Engineer: The target is the L-amino acid N-acyltransferase YncA from Halobacillus: MKIRKAKPEDVPAIAKVHVDAWLETYRGIVPDPYLNRLSYKKRERLWEENIKKYNISVIETEEDGVFGFATWDGGSSGGEYDSELSSLYILKKYHRQGAGRLLLSSTFRELKERGHRNLVVKVLSENPARYFYEKMGAEKVEEVSISVEGKRIMETIYSWKIDGREY

The starting minibinder has 85 residues: MKRYLFKFFGNGGSEKNQIFPFLFADLYERYEELAEKLSEEEKKELEKRAEKVLSSLIDMYQNKEKYSKKELFERYAELLKFLEQ

Predicted structure:
Amino acid sequence: MKIRKAKPEDVPAIAKVHVDAWLETYRGIVPDPYLNRLSYKKRERLWEENIKKYNISVIETEEDGVFGFATWDGGSSGGEYDSELSSLYILKKYHRQGAGRLLLSSTFRELKERGHRNLVVKVLSENPARYFYEKMGAEKVEEVSISVEGKRIMETIYSWKIDGREY
Amino acid sequence: MKRYLFKFFGNGGSEKNQIFPFLFADLYERYEELAEKLSEEEKKELEKRAEKVLSSLIDMYQNKEKYSKKELFERYAELLKFLEQ
Repeated sequence: MKIRKAKPEDVPAIAKVHVDAWLETYRGIVPDPYLNRLSYKKRERLWEENIKKYNISVIETEEDGVFGFATWDGGSSGGEYDSELSSLYILKKYHRQGAGRLLLSSTFRELKERGHRNLVVKVLSENPARYFYEKMGAEKVEEVSISVEGKRIMETIYSWKIDGREY
Repeated sequence: MKRYLFKFFGNGGSEKNQIFPFLFADLYERYEELAEKLSEEEKKELEKRAEKVLSSLIDMYQNKEKYSKKELFERYAELLKFLEQ
């Protein structure tokens, strides 16, 4: 497995991983008409723009090419955090082989080199993906309520310190 | 419209808890597709409808045990029709 910075040429592969990860997750759970709206071309257009705005790392093998990616930026809402992890996707074939830990460790090293002090990730409080972040050593630092037209939903904020520790 | 980006690497919880990250993402994508072709004034009207749809989706999420999976998707389809008018 090899980790590197994404290049514009990687946009089709990143989009494919994004769509395929969603299909793998939701096949059999979400009705097919909704899954059929997932579009590789729409995701390519999204990532053509996002690769200009975000830091993106890819993980790849010679056999399968890019099979995962992570994105982060150097700003957080409210200015309390030095960086935020916005995406982390790994195809199911490569789950439980340490790919997620490798992507995060590579991200931590880059952030340390840039002088960032922390990395946060935000997740809906009932989303089971939160347990992956806890397993990777993230600490819960806040729960916030998001309100829309008087309806509230809870979001949990996790943080990793970028201080030389290994996760 | 607030961003409800979902990062998924593992699986747990009920099937209904898994459905809603998909629905929030689908709503956001549809909103952006509609907004792409609109004037600034038309976007204001779209945003008003989108906030009502999002509020309704949040309400469904908080009351998800009251609905079957089929009912959740039927109600979501009606919300999309309202958004798209």

Where does it sit?

Analyst: All structures and binding effects here are computed, not measured. The binder's first and third helices cover a largely hydrophobic patch formed by the target's W22, Y26, I29, V30 and Y34, with R37, K42 and R43 nearby. Its second helix lies along the target's E126 and V148 through I153, and its opening loop reaches the target's T25, S86 and F132.

Engineer: With the starting design as the current lead, what does Y4F/F22N/Y76F do?

Analyst: It is predicted to bind far worse and is dropped. Binder F22, in the first helix, nestles among the target's W22, Y26, V30, Y34 and L35, whereas asparagine offers only a hydrogen bond to Y26. Binder F4 gains hydrophobic neighbours and F76 still meets the target's Y34, but the pose shifts. Losing the ring at 22 is the likeliest cause, though it isn't isolated.

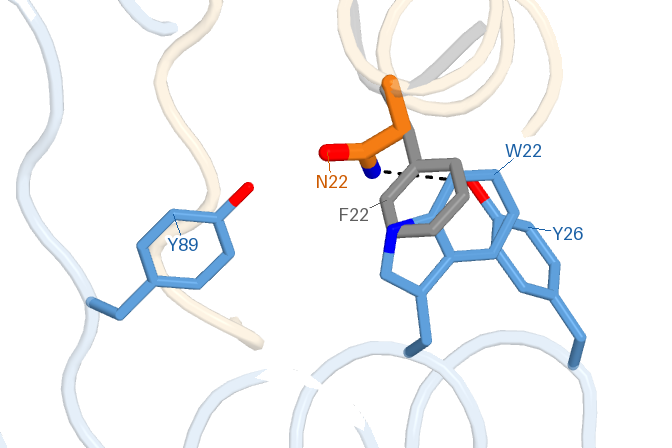
F22N near the target's W22, Y26 and Y89, with the old binder overlaid on the new pose, the old side chain gray, the new one orange and target residues blue. The close-ups each come from a single predicted structure, whose polar contacts are dashed; the text goes by what most predictions agree on, which may be fewer bonds.

Engineer: How about D59E, in the second helix?

Analyst: Predicted affinity is about the same, so the current lead stays. The longer acid still lies against the target's K151 but loses aspartate's salt bridge to it, suggesting that this charge pair contributes little.

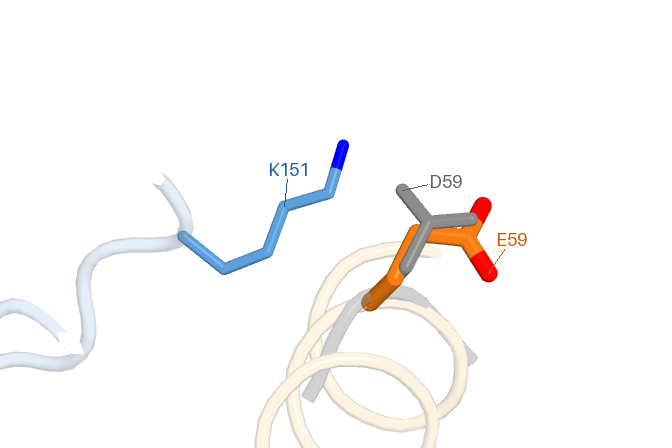
D59E beside the target's K151.

Engineer: What happens with E15R/Y76R/L80M?

Analyst: The modelled interface deteriorates sharply, and the edits are discarded. In the third helix, binder R76 still meets the target's Y34 but brings a positive charge near its R37, which may repel. Binder R15 loosens glutamate's contact with the target's I29, and M80 loses leucine's faint contacts. Any of these could contribute.

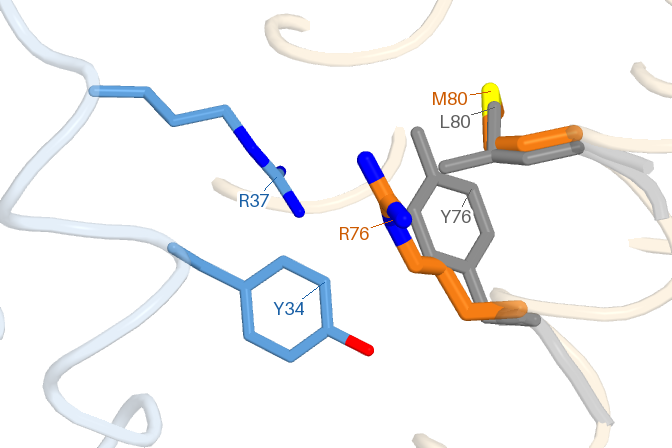
Y76R and L80M with the target's Y34 and R37.

Engineer: And L5M/L54E/D59Q?

Analyst: Predicted binding holds level, leaving the current lead in place. Binder residue 5 has no lasting contact either way, and E54 rests against the target's V148 as leucine does. Binder Q59 touches the target's K151 without a salt bridge, another hint that the charge is dispensable.

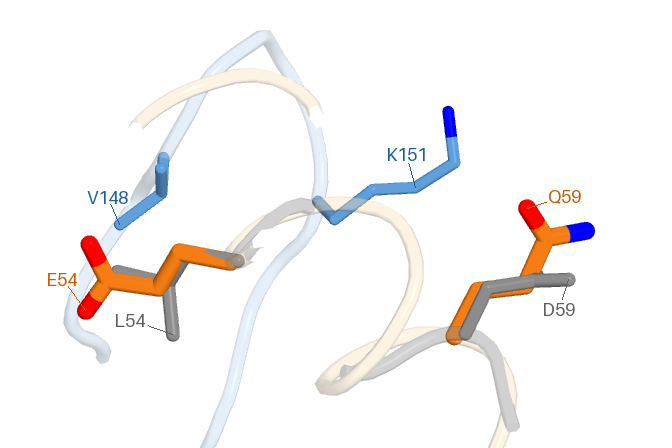
D59Q and L54E with the target's V148 and K151.

Engineer: What about Y61N, in the second helix?

Analyst: The modelled interface is about as good, and the edit isn't kept. Asparagine preserves tyrosine's hydrogen bond to the target's E126 but gives up the ring's packing against E126 and I153. A smaller polar group seems sufficient, though new contacts from binder Y4 and K52 may compensate.

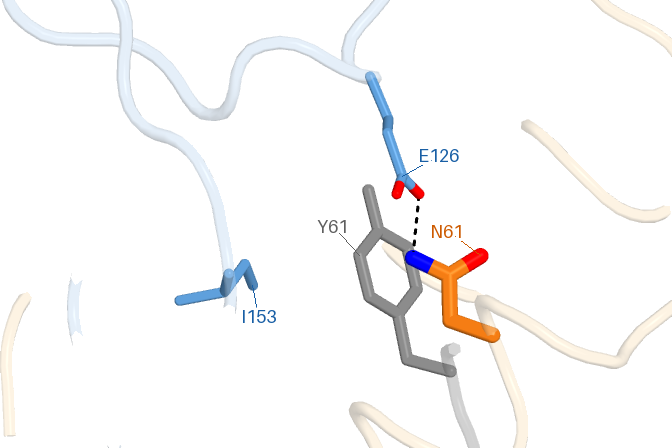
Y61N with the target's E126 and I153.

Engineer: How does G13E/E15L/E51D fare?

Analyst: It is predicted to bind about as well, so the current lead stands. Binder residue 13 only grazes the target's P128 region before and after, and L15 trades contact with the target's I29 for glancing ones nearby. Binder D51 now touches the target's E149, but remains an acid beside an acid.

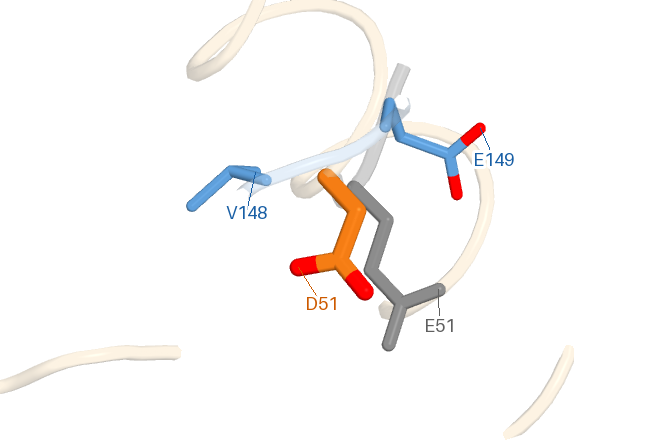
E51D near the target's V148 and E149.

Engineer: What comes of F8H/E51N/L54I?

Analyst: Predicted affinity hardly moves, and nothing is adopted. In the binder's loop, residue 8 goes from the target's T25 to its S86, while binder I54 maintains contact with the target's V148. Binder N51 removes the like-charge pairing with the target's E149, with no net benefit in this combination.

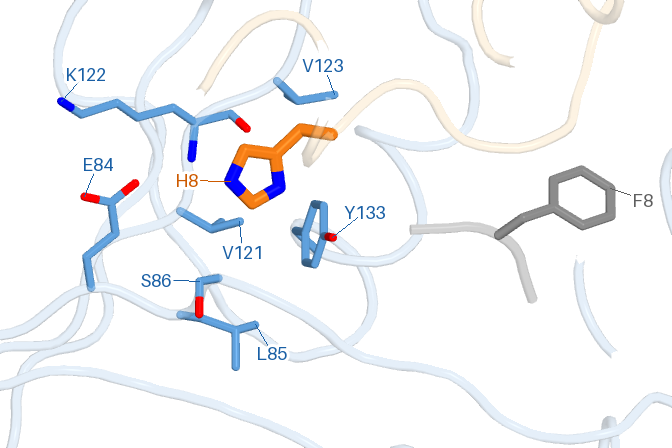
F8H near the target's E84, L85, S86 and Y133, with the old binder overlaid on the new pose.

Engineer: What does G10N/E29D/K69R do?

Analyst: The modelled interface improves, making this the current lead. Binder N10 brushes the target's T25, where glycine has no stable contact, and D29 preserves the salt bridge to the target's R43. In the third helix, R69 keeps lysine's hydrogen bond to the backbone of the target's G28 and lies against I29 instead of bonding to it.

The pose also shifts: binder E33 gains a salt bridge to the target's R37, and binder R30 settles against that arginine despite their like charges, while binder F24 leaves the target's L124 and I153. The new fit may explain the gain, but no single edit can take credit.

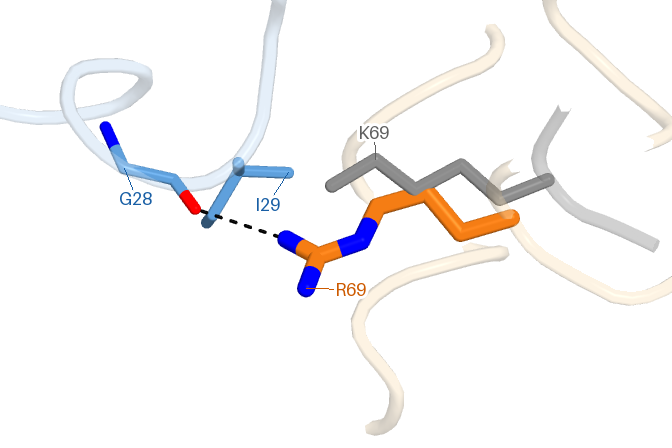
K69R with the target's G28 and I29.

Engineer: From that design, what about Q18L, in the first helix?

Analyst: Predicted binding is essentially unchanged, so glutamine stays. Both residues hydrogen-bond to the target's Y26 through their own backbone, which presumably makes the side chain less important.

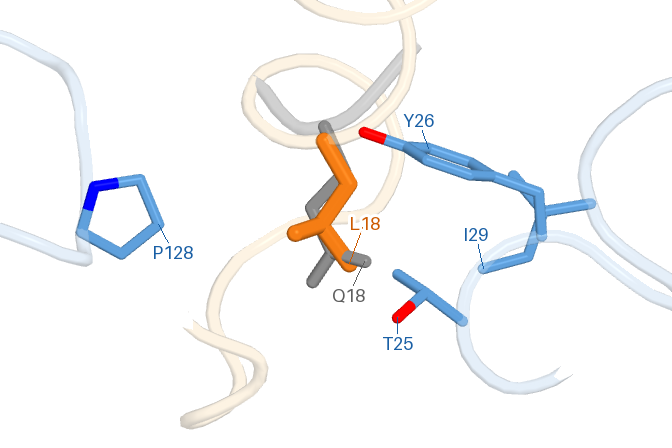
Q18L among the target's T25, Y26, I29 and P128.

Engineer: And R3H/F8M/F73M?

Analyst: The modelled interface is comparable, and the current lead remains. Binder residue 3 has no persistent contact either way, and residue 8 only skims the target's L88. In the third helix, M73 covers the target's P31 and Y34 but loses phenylalanine's contact with V30. A flexible hydrophobic side chain appears adequate there.

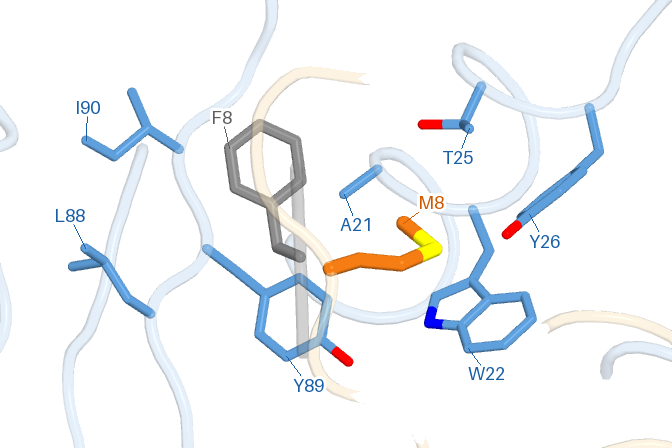
F8M near the target's W22, T25, Y26, L88 and Y89.

Engineer: What about R3K alone, in the opening loop?

Analyst: It is predicted to weaken binding and is set aside. Arginine has no regular partner, whereas lysine ends up near the target's K53, and binder E33 loses its salt bridge to the target's R37. Repulsion may contribute, but arginine is positive too, so the cause may lie in how the loop settles.

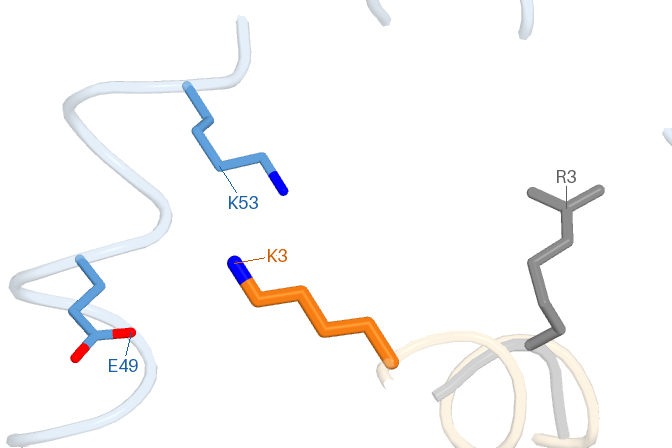
R3K near the target's E49 and K53, with the old binder overlaid on the new pose.

Engineer: How does F8L/L54V/S55E turn out?

Analyst: Predicted affinity falls, so these edits go no further. Binder L8 exchanges faint contacts for packing against the target's L124, V54 stays against the target's E149, and E55 presses on the target's K151, which serine only grazes. Yet the pose shifts, separating binder R30 and E33 from the target's R37, and binder I58 from its I153. Those losses may outweigh the local gains.

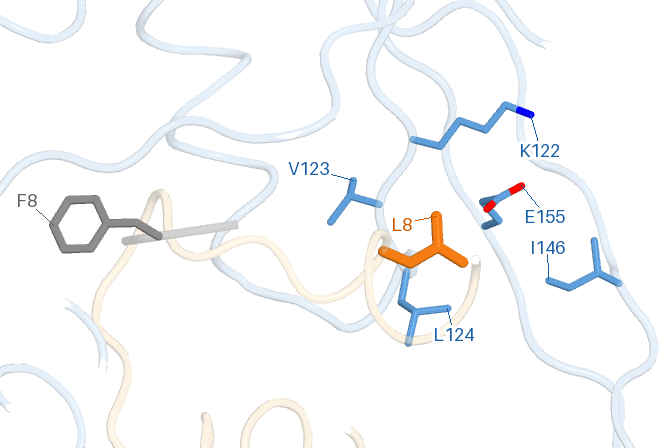
F8L near the target's K122, L124, I146 and E155, with the old binder overlaid on the new pose.

Engineer: What happens with P21Q, in the first helix?

Analyst: It is predicted to strengthen binding and joins the current lead. Proline just brushes the target's W22 and Y26, and glutamine is equally light against Y26 and N127, so direct contact explains little. Elsewhere, binder F24 returns to the target's L124 and I153 and binder F8 to its T25, though some contacts lapse, including binder Q18's backbone hydrogen bond. Proline constrains a helix and lacks an amide hydrogen, so replacing it may let this one seat better.

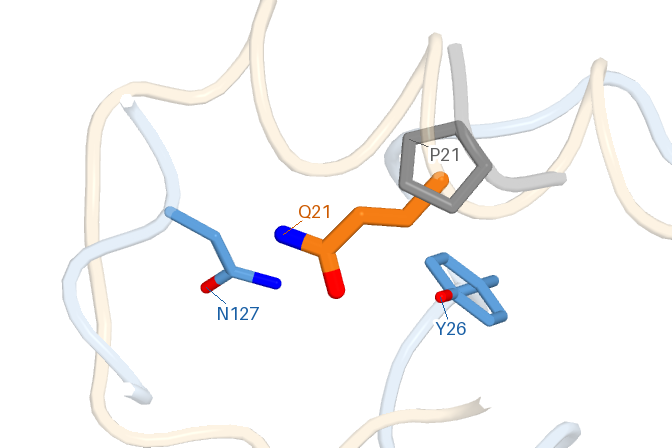
P21Q with the target's Y26 and N127.

Engineer: Building on that, what does S55A do?

Analyst: It is predicted to bind much the same, and serine is retained. Alanine cannot make serine's hydrogen bonds to the backbone of the target's V148 and E149, but fits against both residues and K151. A close fit may matter more here than the hydroxyl.

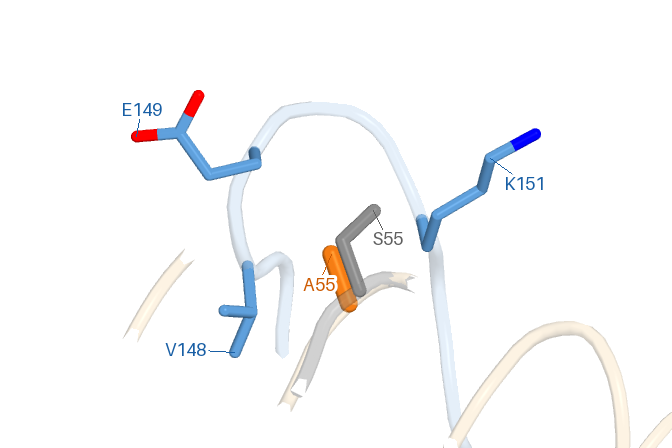
S55A with the target's V148, E149 and K151.

Engineer: And N17E, in the first helix?

Analyst: Predicted affinity stays level, as does the current lead. Asparagine skims the target's E126, while glutamate rests against its P128 without forming a salt bridge. Binder F24 loses the target's I153 and binder K52 gains its E149, changes that may offset each other.

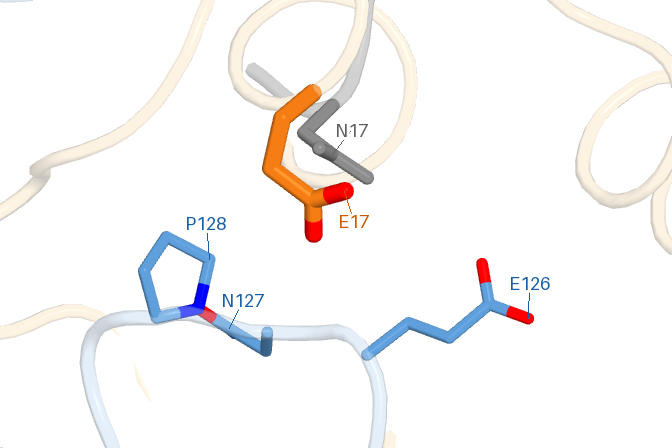
N17E near the target's E126, N127 and P128.

Engineer: What comes of F6D/E15I/F22M?

Analyst: It is predicted to bind far worse and is rejected. No reliable pose emerges, so the new contacts are unknown. In the current lead, binder F6 and E15 touch the target only lightly, while F22 sits among the target's W22, Y26, V30 and Y34. Methionine may fail to fill that aromatic patch, echoing the round with F22N, but the other edits could share the blame.

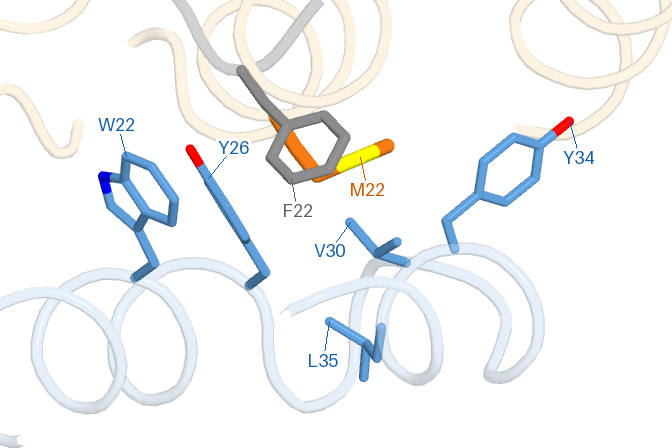
F22M with the target's W22, Y26, V30, Y34 and L35.

Engineer: How about L5G, in the opening loop?

Analyst: The modelled interface is no better or worse to speak of, so leucine stays. It has no lasting target contact, and glycine merely grazes the target's V123. This side chain seems to contribute little.

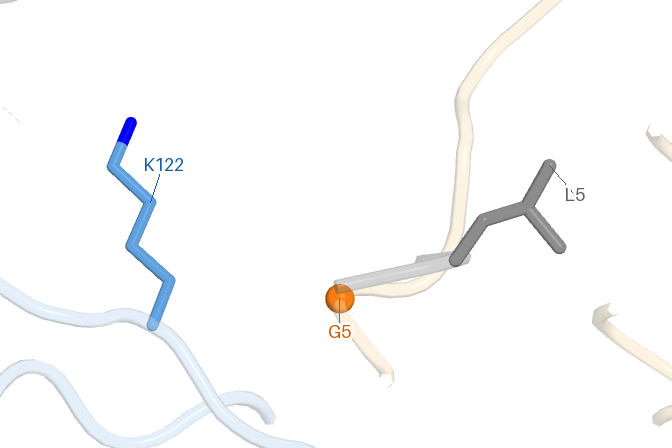
L5G near the target's K122.

Engineer: What does E15I/Q18F/D26E do?

Analyst: This first-helix combination is predicted to bind worse and isn't kept. Binder I15 makes firmer contact with the target's I29, F18 extends glutamine's contact with I29 to T25 and Y26, and E26 preserves the salt bridge to the target's R37. Binder F8 loses the target's T25, perhaps displaced by the new ring, but the contacts don't clearly explain the decline.

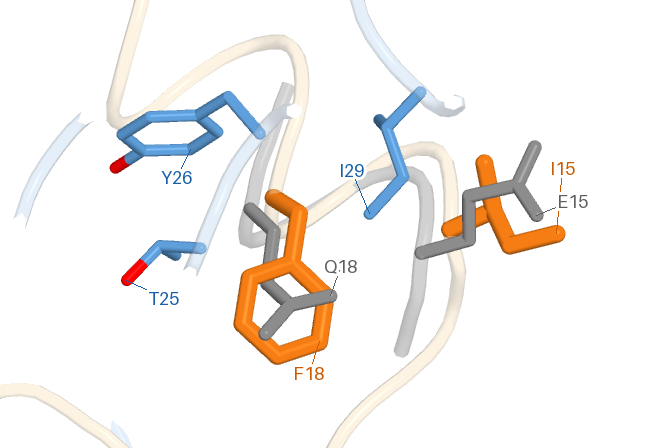
Q18F and E15I with the target's T25, Y26 and I29.

Engineer: Which design comes out best overall?

Analyst: The one carrying G10N/P21Q/E29D/K69R, which is predicted to bind far better than the start, with a confidently modelled interface: MKRYLFKFFNNGGSEKNQIFQFLFADLYDRYEELAEKLSEEEKKELEKRAEKVLSSLIDMYQNKEKYSRKELFERYAELLKFLEQ

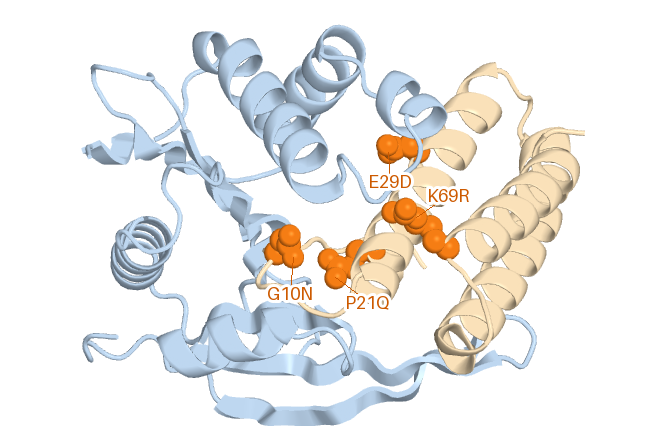
The whole final complex, with the target pale blue, the binder pale orange and side chains that differ from the start as orange spheres.

Engineer: So what does this target want from a binder?

Analyst: The predictions favor phenylalanine at binder position 22, among the target's W22, Y26, V30 and Y34, with Y76 and a hydrophobic residue at 73 covering Y34. Every round replacing F22 or Y76 is predicted to bind far worse, though always with other edits present. Across the site, hydrophobic binder residues F24 and I58 meet the target's L124, V148 and I153.

The favored design also sets acids at binder positions 26, 29 and 33 against the target's R37, R43 and K42. Glutamine at 21 is preferred to proline, while N10, D29 and R69 are supported only as a group. Binder position 55 accepts serine or alanine, 61 accepts a smaller hydrogen-bonding residue, and 59 needs no salt bridge.

The predictions argue against lysine at binder position 3 and, less certainly, against arginine at 76 near the target's R37 or extra hydrophobic bulk at 15 and 18 together. Added local contact is no guarantee of better predicted binding, especially when it disturbs the fit elsewhere.